Designing a minibinder against a Campylobacterales class I SAM-dependent methyltransferase

Target sequence: IPLVSSLDQAKNSKISAGGGGGYDLITAFHVIEHLSDPISVLIQLSSLLKDKGKMIIEVPNANDALLTIYKNKAFSEFTYWSPHLYLYNPHTLQKLGEKAGLKVDFVKCIQRYPLSNTLYWLSNGLPAGQKIWGGFLDSKVLQEAYESTLASVGATDTLIAQFSKI

Starting binder: MSINPRIFLIELDGGEAKLVDFDKPASSFTEEERKQAVELFRYLKERLGNDFVNNDRYRRFLQ

Computed backbone of the complex, before any changes:
């Protein structure tokens, strides 16, 4: 079922439930960067929010260290396989929310993949390195330090943003 | 890299949580889908900390 059809079904359910309802929280994880008209989709999702509802968006970060610092060709080719893929940075994600008529509460840099995955891309040019090297390399302490460091320079692999109604 | 696109639509009034899955109607919640909503709230609390709304309306999904 296409995304638009699913959103139409949710909108109709909201109307059927008494016309005064809506949703307190809407999340869209790794969806928005694949859309040809993300503003239109965000407006449609916004229409499903209660006045005090929150929308949380998670997308890849165009500033990912593998793309912007290490410039790993294999990762770049893997990332840009589709001609319609949009990669957002913190600024363009904020602009997306604003263009959809939403208040941007925050945009945060987060690191979803551990250092073992980064090292595997750099050494082997392949995904899923955490499944190969995670057992001996990865830990909570390392993940926290890795994320904090990359976030301080805006080079984490992922962005998470919260939008609300104006 | 495995990306699992998901849109959740969550209504807390009346104590309900609704999940919209592109492959399933929103009205068909299973026990696993309820567990996914709980994990979603834990994930958001962990990543967002004090920026995430932490009130009684979310408590049922954190316990």
């Amino acid at each position: 079922i296409p995304l638009v059809s699913s959103l139409d079904q949710a909108k109709n359910s909201k109307i059927s439930a008494g016309g005064g309802g809506g949703y307190d929280l809407i999340t869209a994880f790794h969806v928005i960067e694949h859309l040809s008209d993300p503003i239109s989709v965000l407006i449609q999702l916004s229409s499903l929010l209660k006045d005090k509802g929150k929308m949380i968006i998670e997308v890849p970060n165009a500033n990912d260290a593998l793309l912007t610092i290490y410039k790993n060709k294999a990762f770049s080719e893997f990332t840009y396989w589709s001609p319609h893929l949009y990669l957002y940075n913190p600024h363009t994600l904020q602009k997306l929310g604003e263009k959809a008529g939403l208040k941007v509460d925050f945009v945060k840099c987060i690191q979803r993949y551990p250092l073992s995955n980064t090292l595997y891309w750099l050494s082997n040019g392949l995904p899923a390195g955490q499944k190969i090297w995670g057992g001996f390399l990865d830990s909570k302490v390392l993940q926290e330090a890795y994320e904090s460091t990359l976030a301080s320079v805006g080079a984490t692999d992922t962005l998470i943003a919260q939008f609300s109604k104006i | 890299m495995s990306i699992n696109p998901r849109i959740f639509l969550i209504e807390l009034d009346g104590g309900e949580a609704k999940l919209v899955d592109f492959d399933k109607p929103a009205s068909s919640f299973t026990e696993e889908e309820r567990k996914q909503a709980v994990e979603l709230f834990r994930y958001l609390k962990e990543r967002l900390g004090n920026d995430f709304v932490n009130n009684d309306r979310y408590r049922r999904f954190l316990q």

Nothing here is measured in an experiment: all structures and binding outcomes are computed predictions.

Trial 1. The binder replacements S2R, D13N and Y58H leave predicted binding about the same. Neither the starting design nor this variant settles into a reliable pose, so there are no contacts to compare. The start remains the running best.

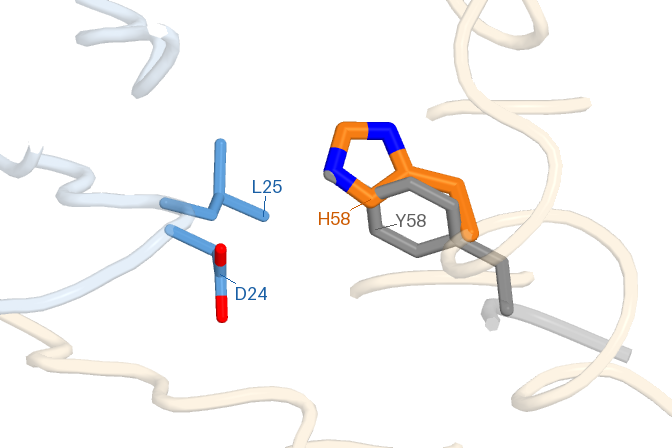
Y58H with target D24 and L25, the old side chain in gray, the new one in orange and target residues in blue. These views use one predicted model apiece and draw its polar contacts as dashes; the text follows the consensus of the predictions, so the two can differ.

Trial 2. With M1H in a binder loop and I7A in its first strand, predicted binding is essentially unchanged. Both shorten hydrophobic side chains, and the binder's placement stays uncertain.

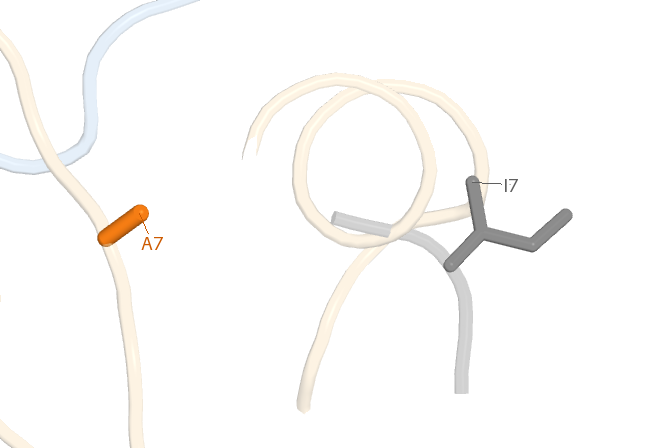
I7A, with no target residue near enough to draw.

Trial 3. I10R makes little difference to predicted binding. Putting a long, positive side chain in the first strand still yields no dependable pose.

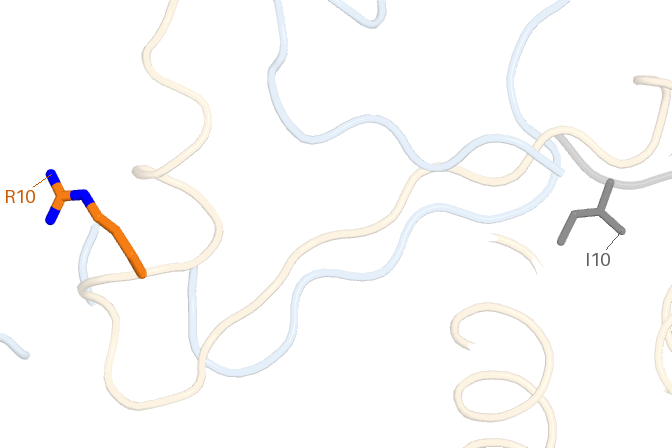
I10R, with no target residue in drawing range.

Trial 4. S2D, L9I and L44S make predicted binding weaker. They add a loop charge, reshape a strand side chain and put a polar residue in the first helix. With no trustworthy pose on either side, contacts cannot explain the decline.

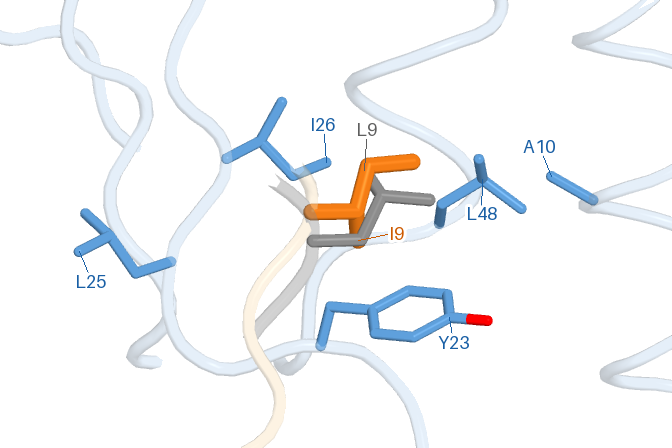
L9I with target A10, Y23, L25, I26 and L48.

Trial 5. After N4L and F22V, both in loops, predicted binding is about level. Binder V22 now rests against target S6 and L7, with a backbone hydrogen bond to S6, while binder L4 finds no consistent partner. Neither replacement is kept.

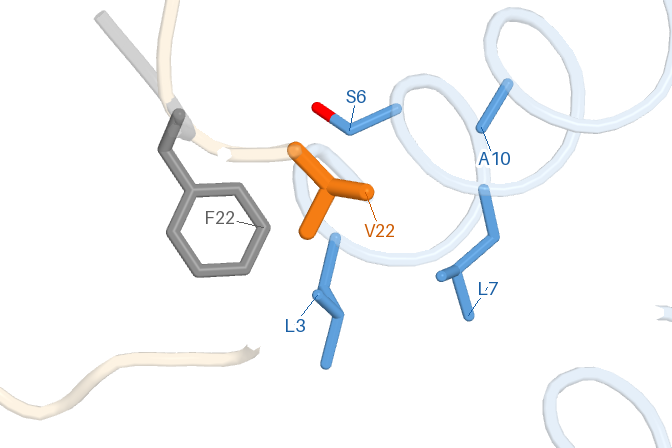
F22V with target L3, S6, L7 and A10.

Trial 6. E11D and F29R make predicted binding much stronger, and the binder takes a defined pose. Its D11, in the first strand, lies against target K14 and Y23 and forms salt bridges with K14 and K50, despite the like charge of target D24 nearby. Binder R29, in a loop, has no lasting target contact. The short acid between two lysines is a plausible cause, though the replacements are not tested separately. Both enter the running best.

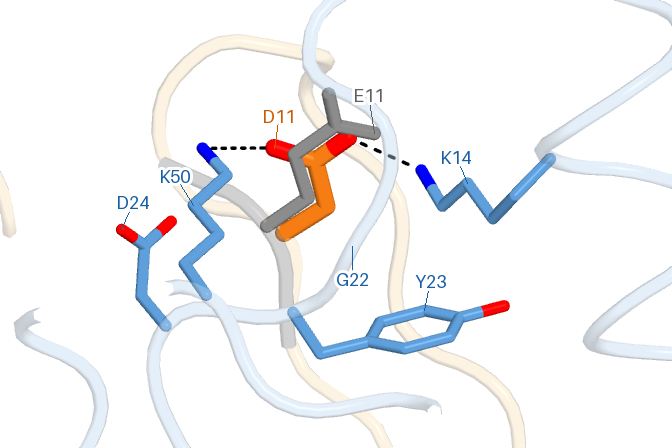
E11D with target K14, Y23, D24 and K50.

Trial 7. Predicted binding is much weaker with L9S. In the running best, binder L9 nestles against target Y23, I26 and L48; with serine there, the pose becomes uncertain. A small hydroxyl side chain probably cannot cover this hydrophobic patch, which suggests that leucine anchors the strand.

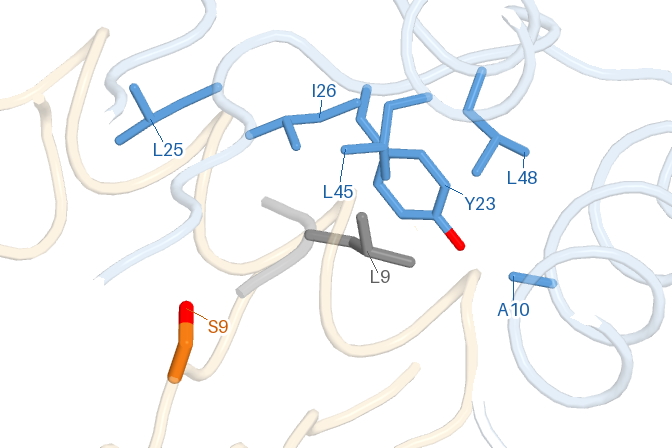
L9S with target Y23, I26, L48 and their neighbors.

Trial 8. F8H and A37G give much weaker predicted binding. Binder H8 keeps phenylalanine's backbone pairing with target T27 and adds hydrogen bonding to that residue. Position 37 has no steady target contact before or after, while binder I7 loses target L45 and binder F52 loses target K54. Glycine may loosen the first helix, but the pair leaves this unresolved.

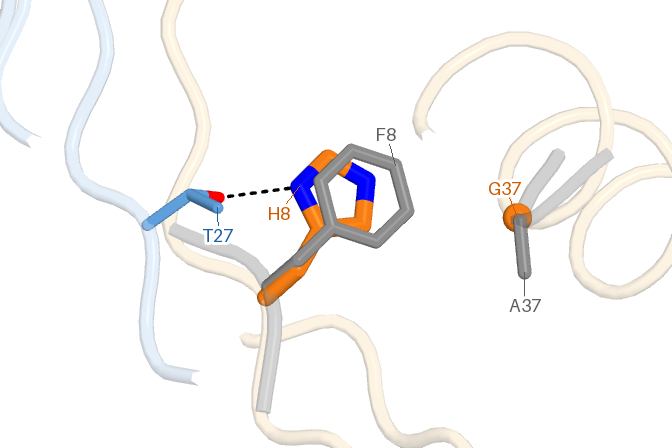
F8H and A37G, with target T27.

Trial 9. For F8Y with L12V, predicted binding is far weaker. Binder Y8 still pairs with the backbone of target T27, and binder V12 keeps leucine's packing and backbone hydrogen bond at target D24. Binder D51 gains a salt bridge to target K108, and binder F52 leaves target K54. These modest changes do not explain so large a loss.

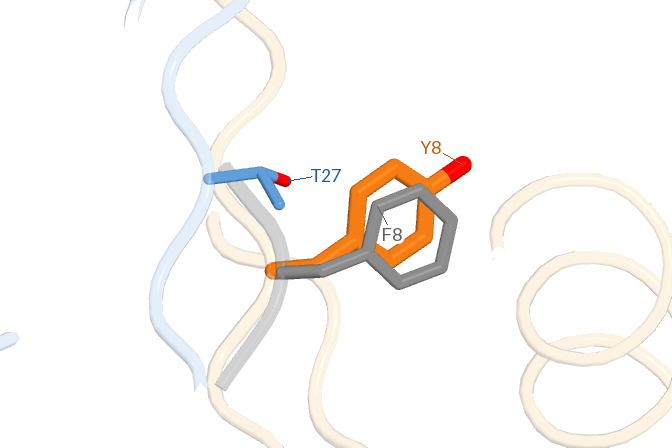
F8Y with target T27.

Trial 10. D11L alone makes predicted binding much weaker. Leucine still touches target Y23 but cannot form the salt bridges to target K14 and K50, and binder E16 loses its bridge to K14 too. New packing of binder L44 on target I56 and binder D51 on target F106 does not compensate. The lysine pairing apparently outweighs any repulsion from target D24.

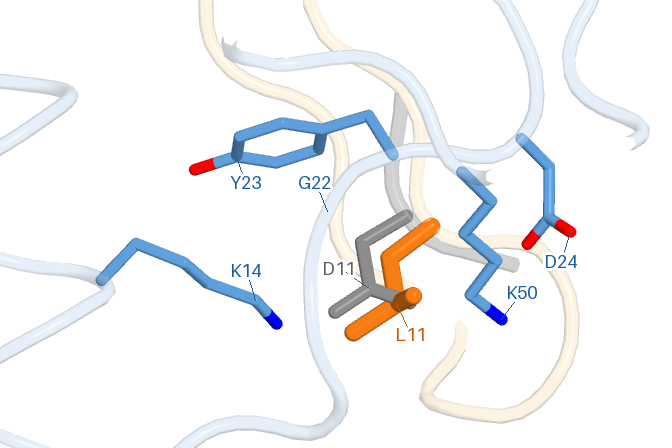
D11L with target K14, Y23, D24 and K50.

Trial 11. With D11R, K18L and Y58V, predicted binding is far weaker, and no reliable pose remains. Binder K18 only grazes the target in the running best, as does binder Y58. The likeliest cause is therefore R11, which brings positive charge to a site between two target lysines, although the other replacements may contribute.

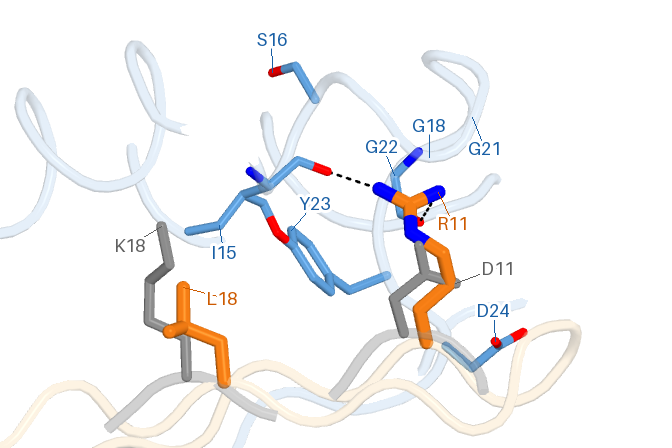
D11R and K18L, with target residues including I15, S16, Y23 and D24.

Trial 12. F8H, V20I and V38A make predicted binding stronger. Binder H8 retains the backbone pairing with target T27 and adds a backbone hydrogen bond to it. Binder I20, in the second strand, brushes target I1, S6 and L7, where valine brushes L3 and S6; position 38 stays without a steady contact. Binder F22 trades target L35 for I1, and binder L44 gains target I56.

The I7 and F52 contacts lost in trial 8 disappear here too, so they hardly explain that result. Since both trials contain F8H, A37G becomes the likelier liability there. No single replacement earns the credit here, and all three are carried forward.

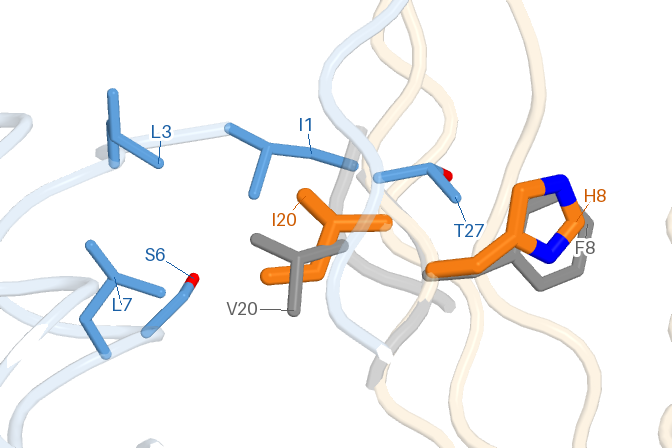
F8H and V20I with target I1, L3, S6, L7 and T27.

Trial 13. Predicted binding is stronger with V53Q. Neither side chain at this binder loop position holds a target contact. Elsewhere, binder I3 gains packing against target H30, while binder F22 lets go of target I1. Glutamine may suit the loop better, but the contacts offer no direct explanation. It joins the running best.

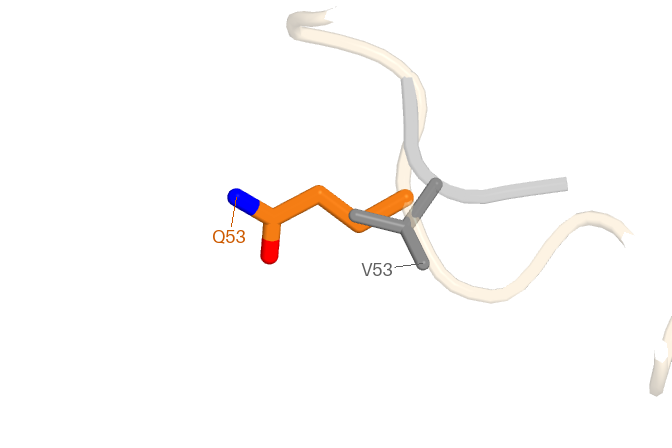
V53Q, with no target residue close enough to show.

Trial 14. M1Q and K18F lead to much weaker predicted binding and a different pose. Binder Q1 loses methionine's packing against target Y113. Binder position 18, previously just skimming target A10, S13 and Y23, now pairs with the backbone of target T27, the partner of binder H8 in the running best. This suggests a less favorable strand pairing, which either replacement could promote.

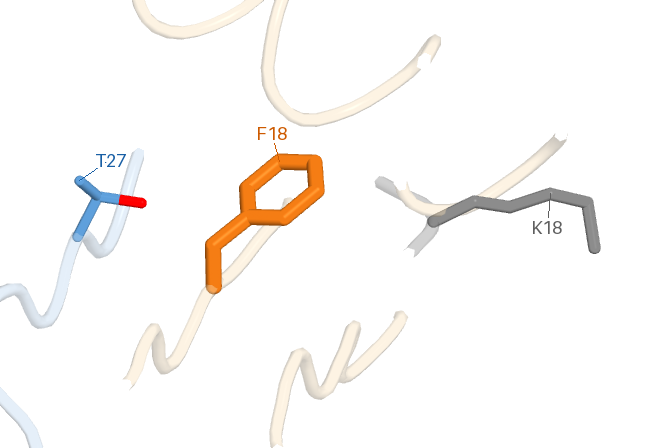
K18F with target T27.

Trial 15. Together, M1F, I3T and Y58D make predicted binding weaker. Binder F1 lies on target F29 instead of Y113. Binder T3 also touches F29 and hydrogen-bonds to target R112, giving up isoleucine's packing on H30 and R112. In the second helix, binder D58 loses tyrosine's contact with target L25. The new contacts, including binder F52 on target I56, seem not to repay the lost packing.

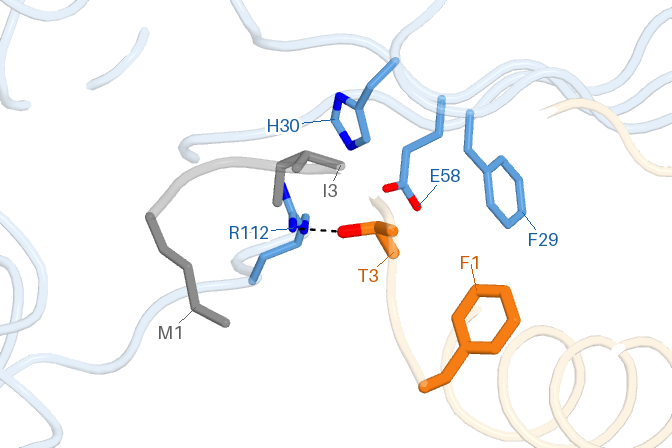
I3T and M1F with target F29, H30, E58 and R112.

Trial 16. With I3K, I10V and D11E, predicted binding is much weaker, and the pose shifts. Binder K3 loses the packing on target H30 and R112, whereas binder V10 preserves the backbone pairing with target D24 and L25. Binder E11 bridges to target K14 but no longer to K50, and the bridges from binder D13 to K50 and binder E16 to K14 also go. Glutamate's extra length may upset this charge network, though I3K could matter as much.

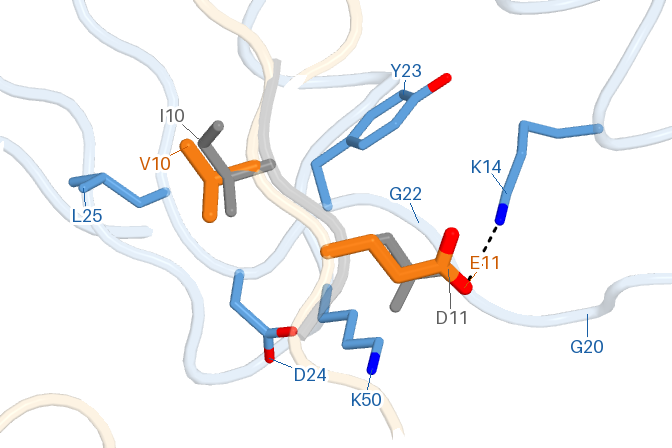
D11E and I10V with target K14, Y23, D24, L25 and K50.

Trial 17. D13E and D21T yield weaker predicted binding. Binder E13 keeps the loop's salt bridge to target K50 and escapes the like charge of target D24, while binder position 21 has no steady contact either way. The contacts do not account for the decline, and the running best stands.

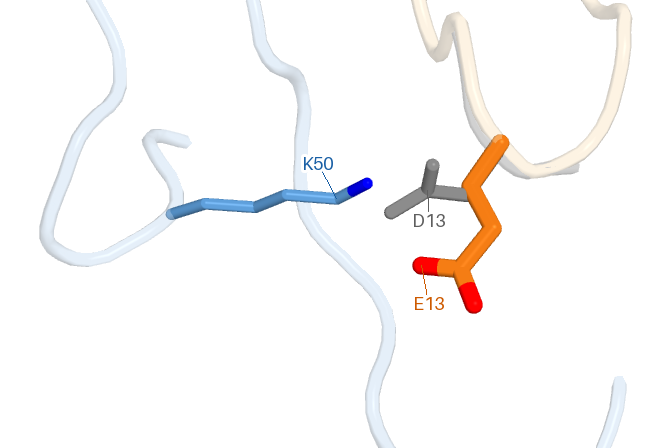
D13E with target K50.

The best design overall comes from trial 13 and carries F8H, E11D, V20I, F29R, V38A and V53Q. Its modelled interface is confident, and its predicted binding is much stronger than the start's.

Final binder: MSINPRIHLIDLDGGEAKLIDFDKPASSRTEEERKQAAELFRYLKERLGNDFQNNDRYRRFLQ

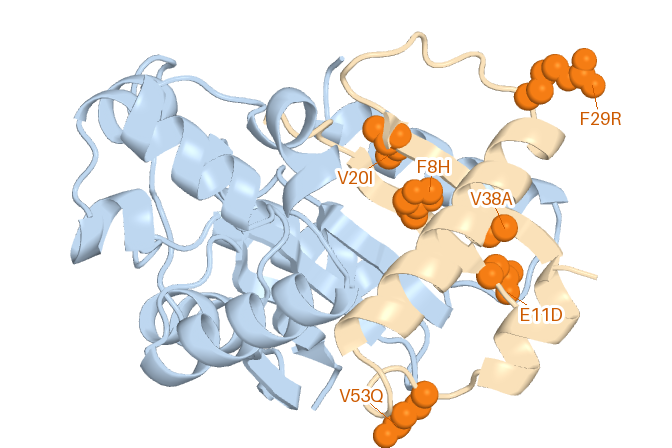
The final complex, with the target in pale blue, the binder in pale orange and side chains that differ from the start as orange spheres.

The predictions favor a binder strand that pairs with the target's strand from D24 to F29, through the backbones of binder R6, H8 and I10. Two side chains have the clearest support: hydrophobic binder L9 against target Y23 and I26, and short, acidic binder D11 between target K14 and K50. Binder D13 and E16 add salt bridges to those lysines.

Around this strand, the predictions favor hydrophobic packing of binder M1 on target Y113, binder I3 on target H30 and R112, and binder Y58 on target L25, though these are only changed in combinations. The model also places binder L40, F41, Y43, L44 and L48 along the target's sheet, with salt bridges from binder R47 to target E147 and binder D51 to target K108; their individual worth is untested. Glutamine is favored over valine at binder position 53.

The predictions most clearly disfavor a small polar residue at binder position 9 and loss of the acid at 11. With less certainty, they argue against glutamate at 11, glycine at 37 in the first helix, and polar or charged replacements for the packing side chains at 1, 3 and 58.